The surface that the binder covers on its target, Irp2 from Enterobacterales, combines two helix stretches with the loops beside them: an acidic patch, a run of small nonpolar residues, and some polar and basic side chains. Irp2 helps build the siderophore yersiniabactin, and the chain shown may be one domain of it. The binder is a nanobody, a single antibody domain that reaches its target mainly through three loops, CDR1, CDR2 and CDR3. Nobody has measured binding here: every structure and every effect below is computed by a structure prediction model.

Target, Irp2: MISGAPSQDSLLPDNRHAADYQQLRERLIQELNLTPQQLHEESNLIQAGLDSIRLMRWLHWFRKNGYRLTLRELYAAPTLAAWNQLMLSRSPENAEKKRRPTNHPGRT

Starting nanobody: DVQLQASGGGSVQAGGSLRLSCVASQNISGGAIVGWYRQVPGSQRERVALIILGRTKYAGSVEGRFTISRDNAKNSIYLQMNNLKPEDSAVYYCRALYFRDYWGQGTQVTVSS

Numbering runs sequentially along each chain, so it differs from standard antibody schemes. In the starting model, binder Arg47, Lys57 and Arg95 face target Glu41 and Glu42. Ile52, Leu53 and Arg55 of CDR2 lie along the helix bearing target Ala81, Ala82, Gln85 and Leu86. In CDR3, Leu97, Tyr98 and Phe99 meet the stretch from target Arg72 to Pro78. Each variant below is compared with the template, the best design so far, which at first is the starting nanobody.

What does Arg95Pro do, replacing a long, charged CDR3 side chain with a compact, rigid one?

Result: The change is predicted to be strongly deleterious, and the template stays as it is. In the template, the Arg95 side chain hydrogen-bonds to the backbone of target Glu42. With proline, the model can't place the complex with confidence, so no new contacts can be read. Proline's side chain has no polar group to replace that bond, which may be part of the cost.

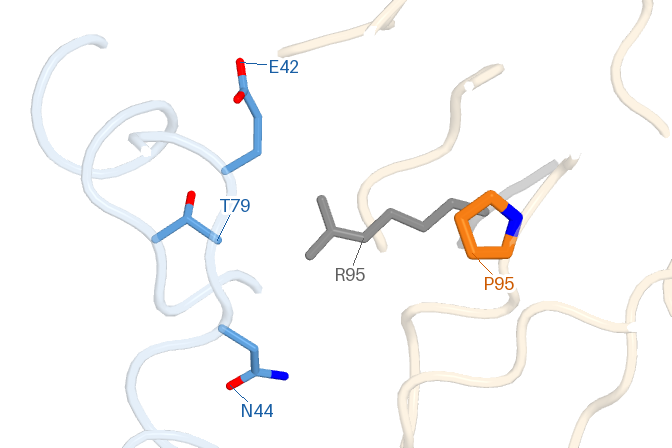
Arg95Pro laid onto the template's pose, near target Glu42, Asn44 and Thr79, with the old side chain in gray, the new one in orange and the target's residues in blue. Only one of the repeated predictions is pictured each time, with dashes for its possible hydrogen bonds; the description keeps to bonds found in a majority of the models.

Phe99 is also in CDR3. How does Phe99Trp, one aromatic residue for a larger one, affect the design?

Result: This variant is predicted to be deleterious, so the template is kept. Phe99 sits against target Arg72, Tyr75 and Ala76, and its backbone pairs with the backbone of Ala76. The tryptophan model gives no dependable placement. Since aromaticity is retained, the extra bulk is a plausible reason.

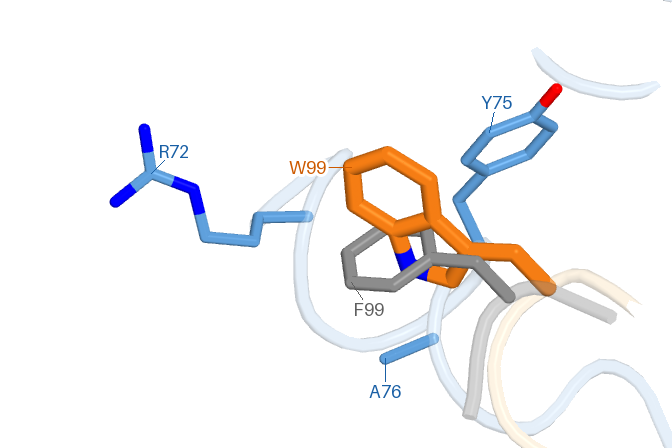
Phe99Trp, shown with target Arg72, Tyr75 and Ala76.

Next door in CDR3, what is the effect of Tyr98Arg, an aromatic side chain exchanged for a long, charged one?

Result: The change is predicted to be about neutral, and the template doesn't change. Tyr98 hydrogen-bonds to target Arg72; Arg98 loses that bond and only grazes target Ala76. The listed contacts don't explain why so little is lost.

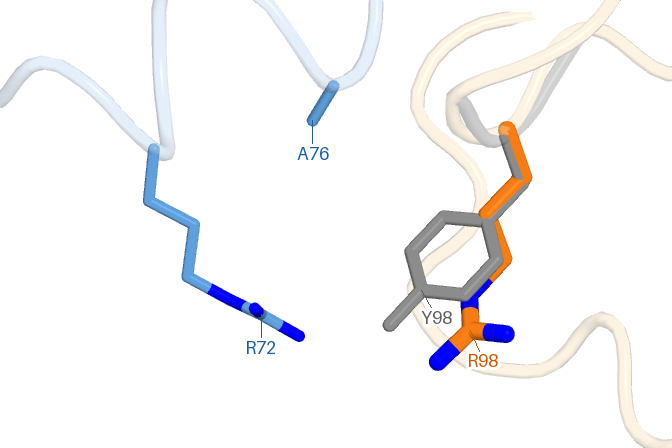
Tyr98Arg, shown with target Arg72 and Ala76.

In CDR2, what does Arg55Met do, trading a charged side chain for a flexible nonpolar one?

Result: The modelled interaction stays at about the same strength, and the template is retained. Both side chains rest against target Gln85. Arg55 makes no salt bridge here, so losing its charge may matter little.

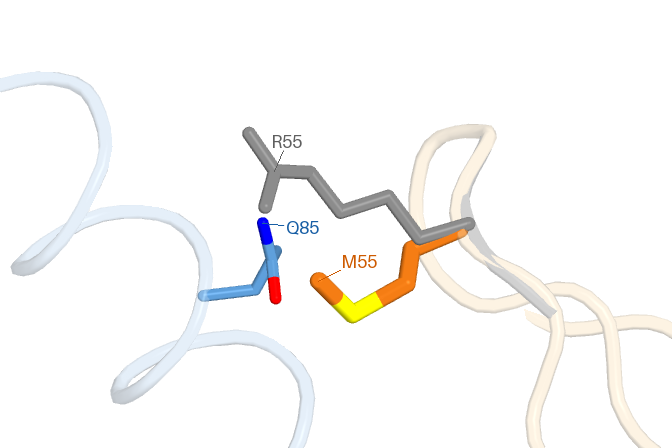
Arg55Met with the old binder laid onto the new pose, beside target Gln85.

Back at position 98, what follows from Tyr98Asp, which puts a short acidic side chain near a basic target residue?

Result: The modelled interaction becomes much weaker, and the template stands. The hydrogen bond from Tyr98 to target Arg72 is the contact at stake, and the aspartate variant yields no reliable pose. Opposite charge alone evidently doesn't rescue the model; aspartate may simply be too short to replace tyrosine.

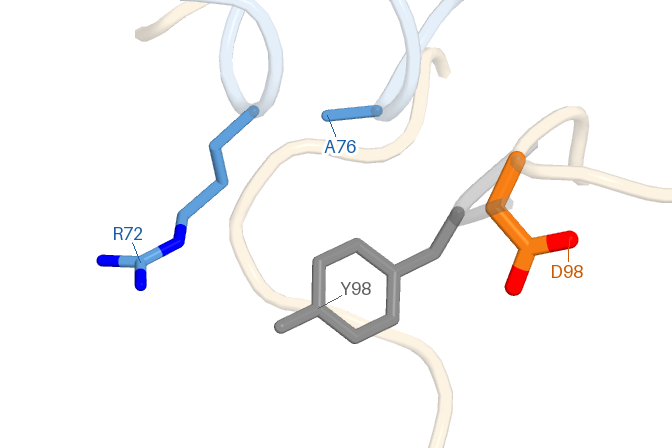
Tyr98Asp, shown with target Arg72 and Ala76.

Leu97 is a nonpolar CDR3 residue. What does Leu97Ser, a smaller and polar replacement, do?

Result: It is predicted to be strongly deleterious, leaving the template in place. Leu97 nestles against target Ala77 and Pro78, both nonpolar. The serine model can't be docked with confidence. A small polar side chain probably offers these neighbours too little nonpolar surface.

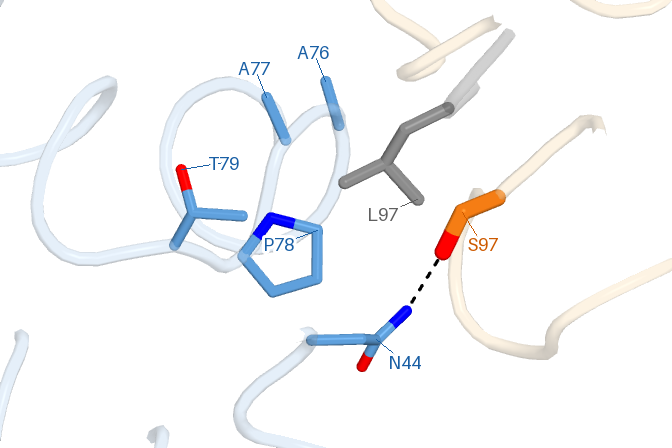
Leu97Ser, shown with target Asn44, Ala76, Ala77, Pro78 and Thr79.

How does Tyr98Asn compare, with a side chain that is short like aspartate but uncharged?

Result: Predicted binding again weakens greatly, and the template is unchanged. Tyr98's hydrogen bond to target Arg72 has no visible successor, because the model settles on no trustworthy arrangement. Asparagine can hydrogen-bond, so its short reach is the likelier problem, as with aspartate.

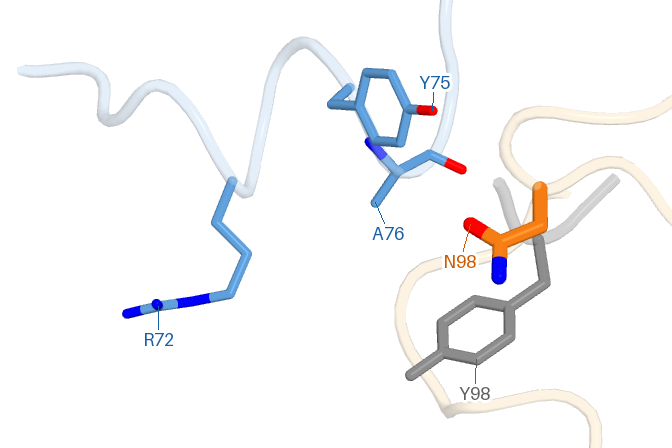
Tyr98Asn, shown with target Arg72, Tyr75 and Ala76.

At position 95, what does Arg95Thr do, keeping a polar side chain but a much shorter one?

Result: The variant is predicted to be strongly deleterious; the template remains. The contact in question is the arginine side chain's bond to the backbone of target Glu42, and no confident model shows threonine replacing it. Threonine can form hydrogen bonds, but it lacks arginine's length and charge.

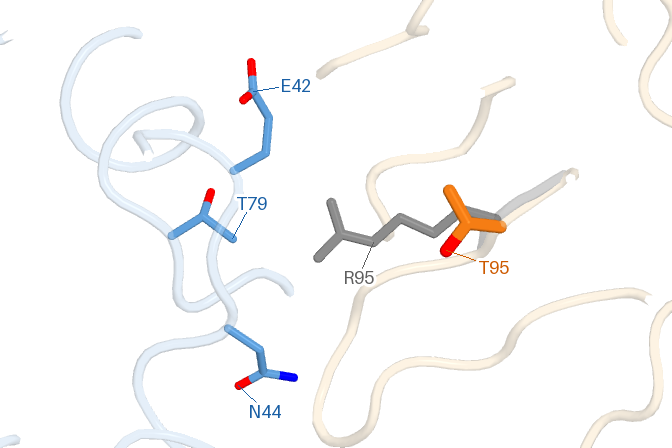
Arg95Thr laid onto the template's pose, near target Glu42, Asn44 and Thr79.

And Arg95Gly, which removes the side chain altogether?

Result: The modelled interaction is again far weaker, and the template carries on. Without a side chain, glycine can't make Arg95's bond to the backbone of target Glu42, and the predicted complex loses its definition. Proline, threonine and glycine differ in shape, but all three lack a long, positively charged side chain.

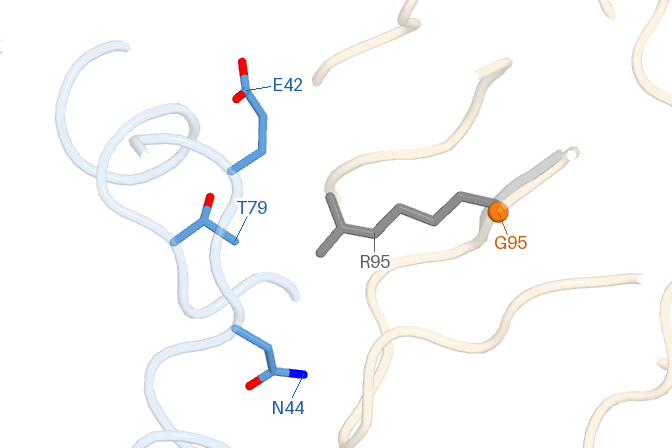
Arg95Gly laid onto the template's pose, near target Glu42, Asn44 and Thr79.

In CDR2, what does Lys57Arg do, swapping one positively charged side chain for another?

Result: The change is predicted to be beneficial, and the variant becomes the new template. Lysine and arginine both form a salt bridge with target Glu41. Positive charge suits this acidic spot either way, but the contacts don't show why arginine does better.

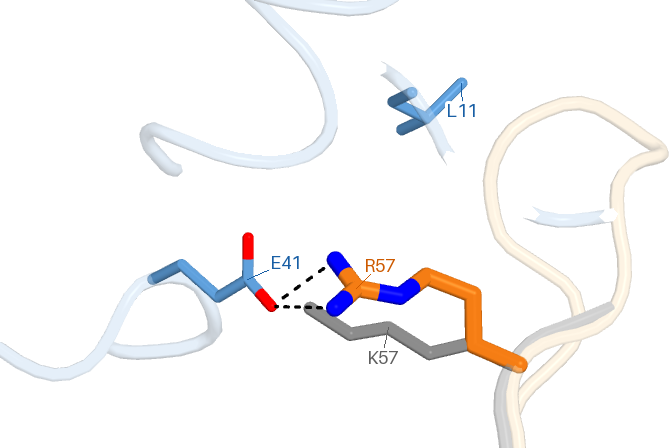
Lys57Arg with the old binder laid onto the new pose, near target Leu11 and Glu41.

With Arg57 in the template, what does Tyr98Asn do on this new background?

Result: It is still predicted to be strongly deleterious, so the Arg57 template stays. Here Tyr98 both hydrogen-bonds to target Arg72 and lies against target Ala76. Asparagine once more leaves no confident pose. Its smaller size fits the loss on both backgrounds.

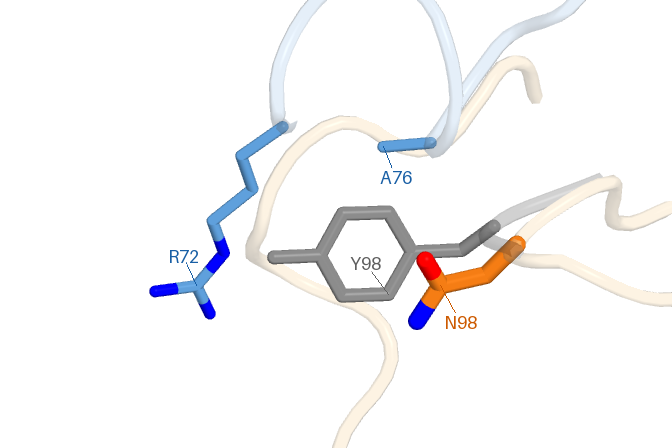
Tyr98Asn on the Arg57 template, shown with target Arg72 and Ala76.

Ile33 is in CDR1. What does Ile33Leu do, keeping the residue nonpolar but changing where it branches?

Result: The modelled interaction gets stronger, and Leu33 joins Arg57 in the template. Isoleucine touches target Thr79, whereas leucine touches both Thr79 and Glu42. The two side chains are equal in size, so leucine's different shape may allow the wider contact.

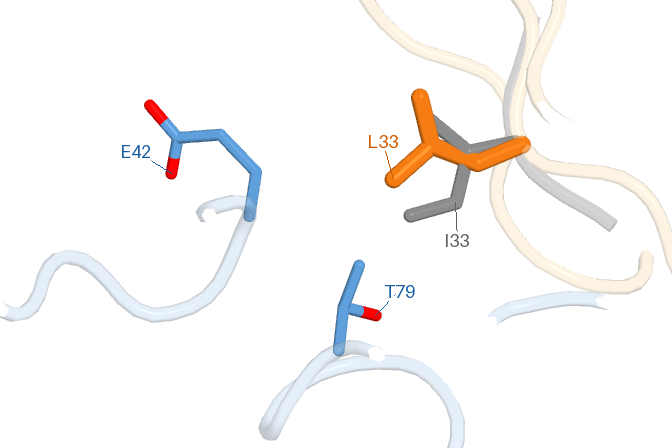
Ile33Leu with the old binder laid onto the new pose, near target Glu42 and Thr79.

Also in CDR1, what does Gly31Arg do, adding a long, charged side chain where there was none?

Result: The change is predicted to be neutral, and the template is not replaced. Gly31 makes only slight contact with target Ala77. Arg31 gains a salt bridge with target Glu73 but also comes close to target Arg90, which carries the same charge. Elsewhere, Leu97 gains contact with target Asn44. Attraction and repulsion may roughly cancel.

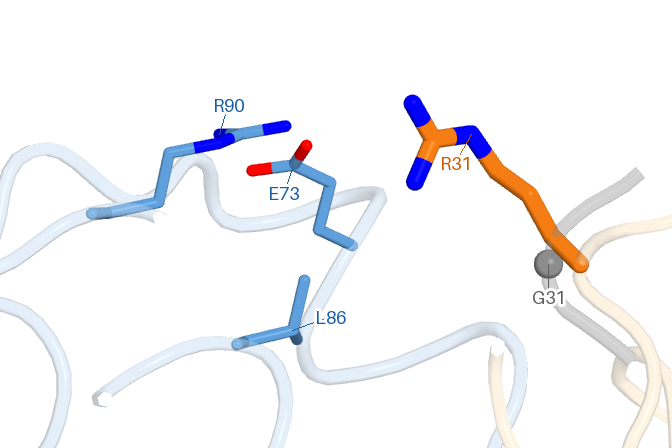
Gly31Arg, shown with target Glu73, Leu86 and Arg90.

Leu50 opens the CDR2 region. What does Leu50Phe, a larger nonpolar side chain, do?

Result: The variant is predicted to be deleterious, and the template holds. Both leucine and phenylalanine sit against target Glu42, but the salt bridge between binder Arg47 and target Glu41 disappears. The added bulk may disturb that neighbouring contact.

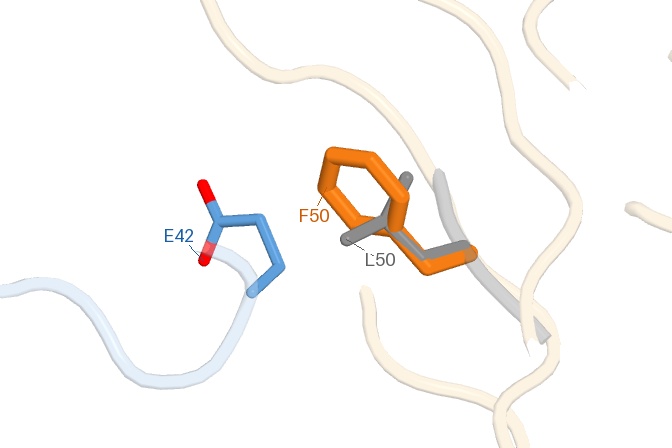
Leu50Phe with the old binder laid onto the new pose, beside target Glu42.

What does Ile52Tyr do in CDR2, replacing a branched nonpolar side chain with a large aromatic one?

Result: It is predicted to be strongly beneficial, and the template now carries Tyr52 with Leu33 and Arg57. Ile52 touches target Ala81, Ala82 and Gln85; Tyr52 touches Ala77, Ala82, Gln85 and Leu86. The residue's backbone hydrogen bond to Gln85 persists. The whole pose also shifts: Leu33 gains target Ala82 and Tyr37 a hydrogen bond to Glu42, while Leu50 loses Glu42 and Leu53 loses Ala82. The broader aromatic surface may help, though the shift makes its share hard to separate.

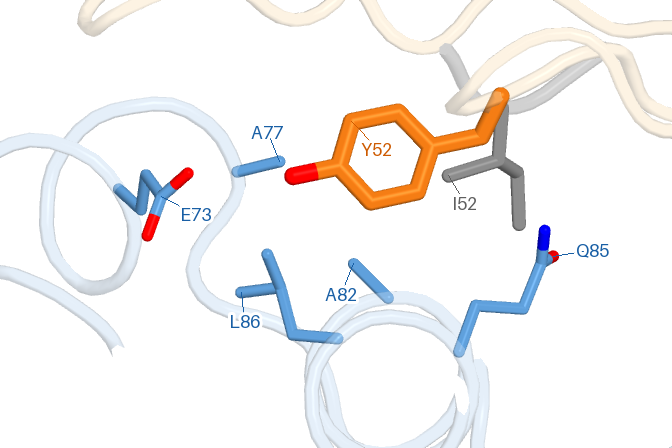
Ile52Tyr with the old binder laid onto the new pose, near target Glu73, Ala77, Ala82, Gln85 and Leu86.

At position 55 of this template, what does Arg55Thr, a much smaller side chain, do?

Result: Little changes in predicted strength, so the template stays. Arg55 now leans on target Leu11, while Thr55 meets target Gln85 instead. Tyr52's backbone hydrogen bond to Gln85 is lost, yet the overall effect is neutral. Position 55 seems to tolerate changes in size and charge.

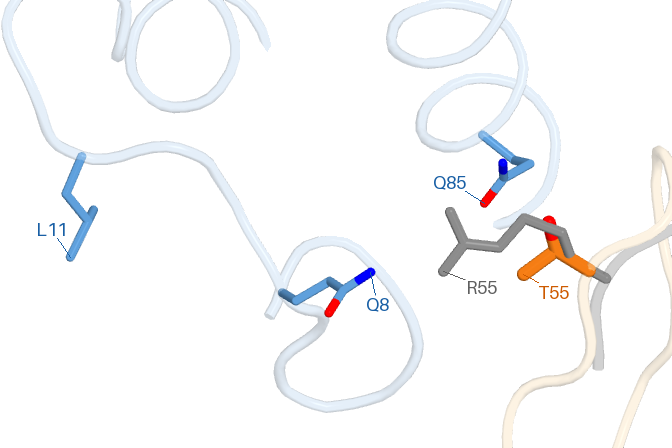
Arg55Thr, shown with target Gln8, Leu11 and Gln85.

What does Phe99Asp do in CDR3, replacing an aromatic side chain with a short acidic one?

Result: The modelled interaction is much weaker, and the template is kept. Phe99 still lies on target Arg72, Tyr75 and Ala76 and pairs with Ala76 through its backbone. The aspartate variant has no confidently predicted pose. Losing the aromatic, nonpolar surface is a likely reason.

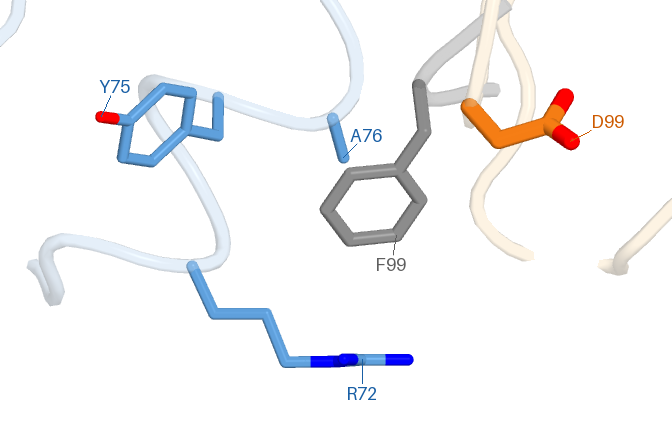
Phe99Asp laid onto the template's pose, near target Arg72, Tyr75 and Ala76.

Position 57 returns with Arg57His. What does this smaller, more weakly basic side chain do?

Result: The change is predicted to be neutral, and Arg57 stays in the template. Arginine touches target Gln8 and Gln85 and forms a salt bridge with Glu41. Histidine gives these up for a hydrogen bond and contact with Gln85, while Arg95 gains a salt bridge with target Glu42. The new contacts may offset the lost ones.

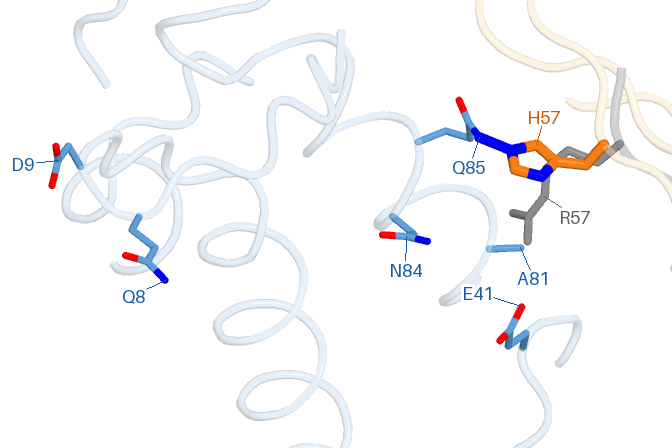
Arg57His, shown with target Gln8, Asp9, Glu41, Ala81, Asn84 and Gln85.

Finally at position 50, what does Leu50Asp do, exchanging a nonpolar side chain for an acidic one?

Result: The variant is predicted to be deleterious, and the template is unchanged. Leu50 by now makes only light contact with target Glu42, Ala81 and Gln85. Asp50 places a negative charge near Glu42, and Tyr52's backbone bond to Gln85 is lost, although Arg95 gains a salt bridge with Glu42. Repulsion between like charges may contribute.

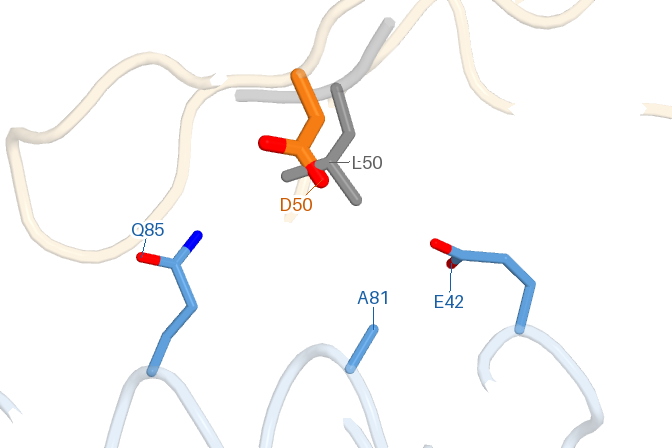
Leu50Asp, shown with target Glu42, Ala81 and Gln85.

The best design overall is therefore the starting nanobody with Ile33Leu + Ile52Tyr + Lys57Arg, predicted to be far better than the start.

Final nanobody: DVQLQASGGGSVQAGGSLRLSCVASQNISGGALVGWYRQVPGSQRERVALIYLGRTRYAGSVEGRFTISRDNAKNSIYLQMNNLKPEDSAVYYCRALYFRDYWGQGTQVTVSS

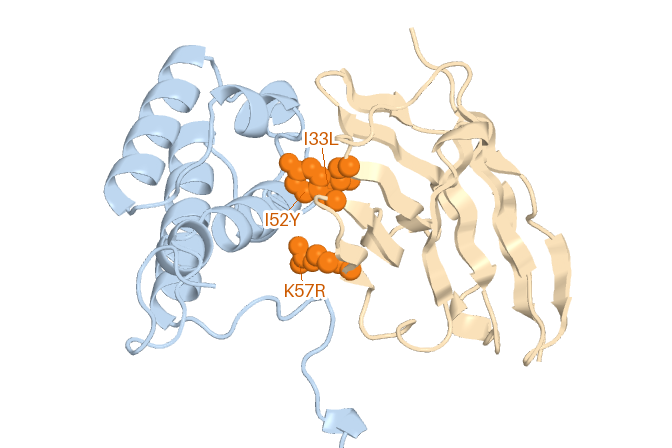
The whole final complex, with the target in pale blue, the binder in pale orange and the side chains that differ from the start as orange spheres.

What this target wants, as far as the predictions show, is a binder that matches each part of the surface. Facing target Glu41 and Glu42, they favor positive charge. Arg95 appears essential among the residues tried, since proline, threonine and glycine all fail there. Arginine is preferred to lysine at 57, though histidine does about as well as arginine.

Against the stretch from target Arg72 to Pro78, CDR3 needs substantial side chains. Position 99 favors phenylalanine over both larger tryptophan and acidic aspartate. Position 97 favors leucine over serine, the only alternative tried. Position 98 accepts tyrosine or arginine but not the short aspartate or asparagine, so reach seems to matter more there than charge.

Along target Ala77, Ala82, Gln85 and Leu86, a large aromatic residue at 52 gives the biggest predicted gain, though the accompanying shift in pose leaves the cause partly open. Leucine at 33 is modestly favored over isoleucine, and leucine at 50 over phenylalanine or aspartate. Positions 31 and 55 look permissive in the changes tried.

The predictions advise against shortening the key CDR3 side chains, adding bulk at 50 or 99, and placing acidic groups near target Glu42.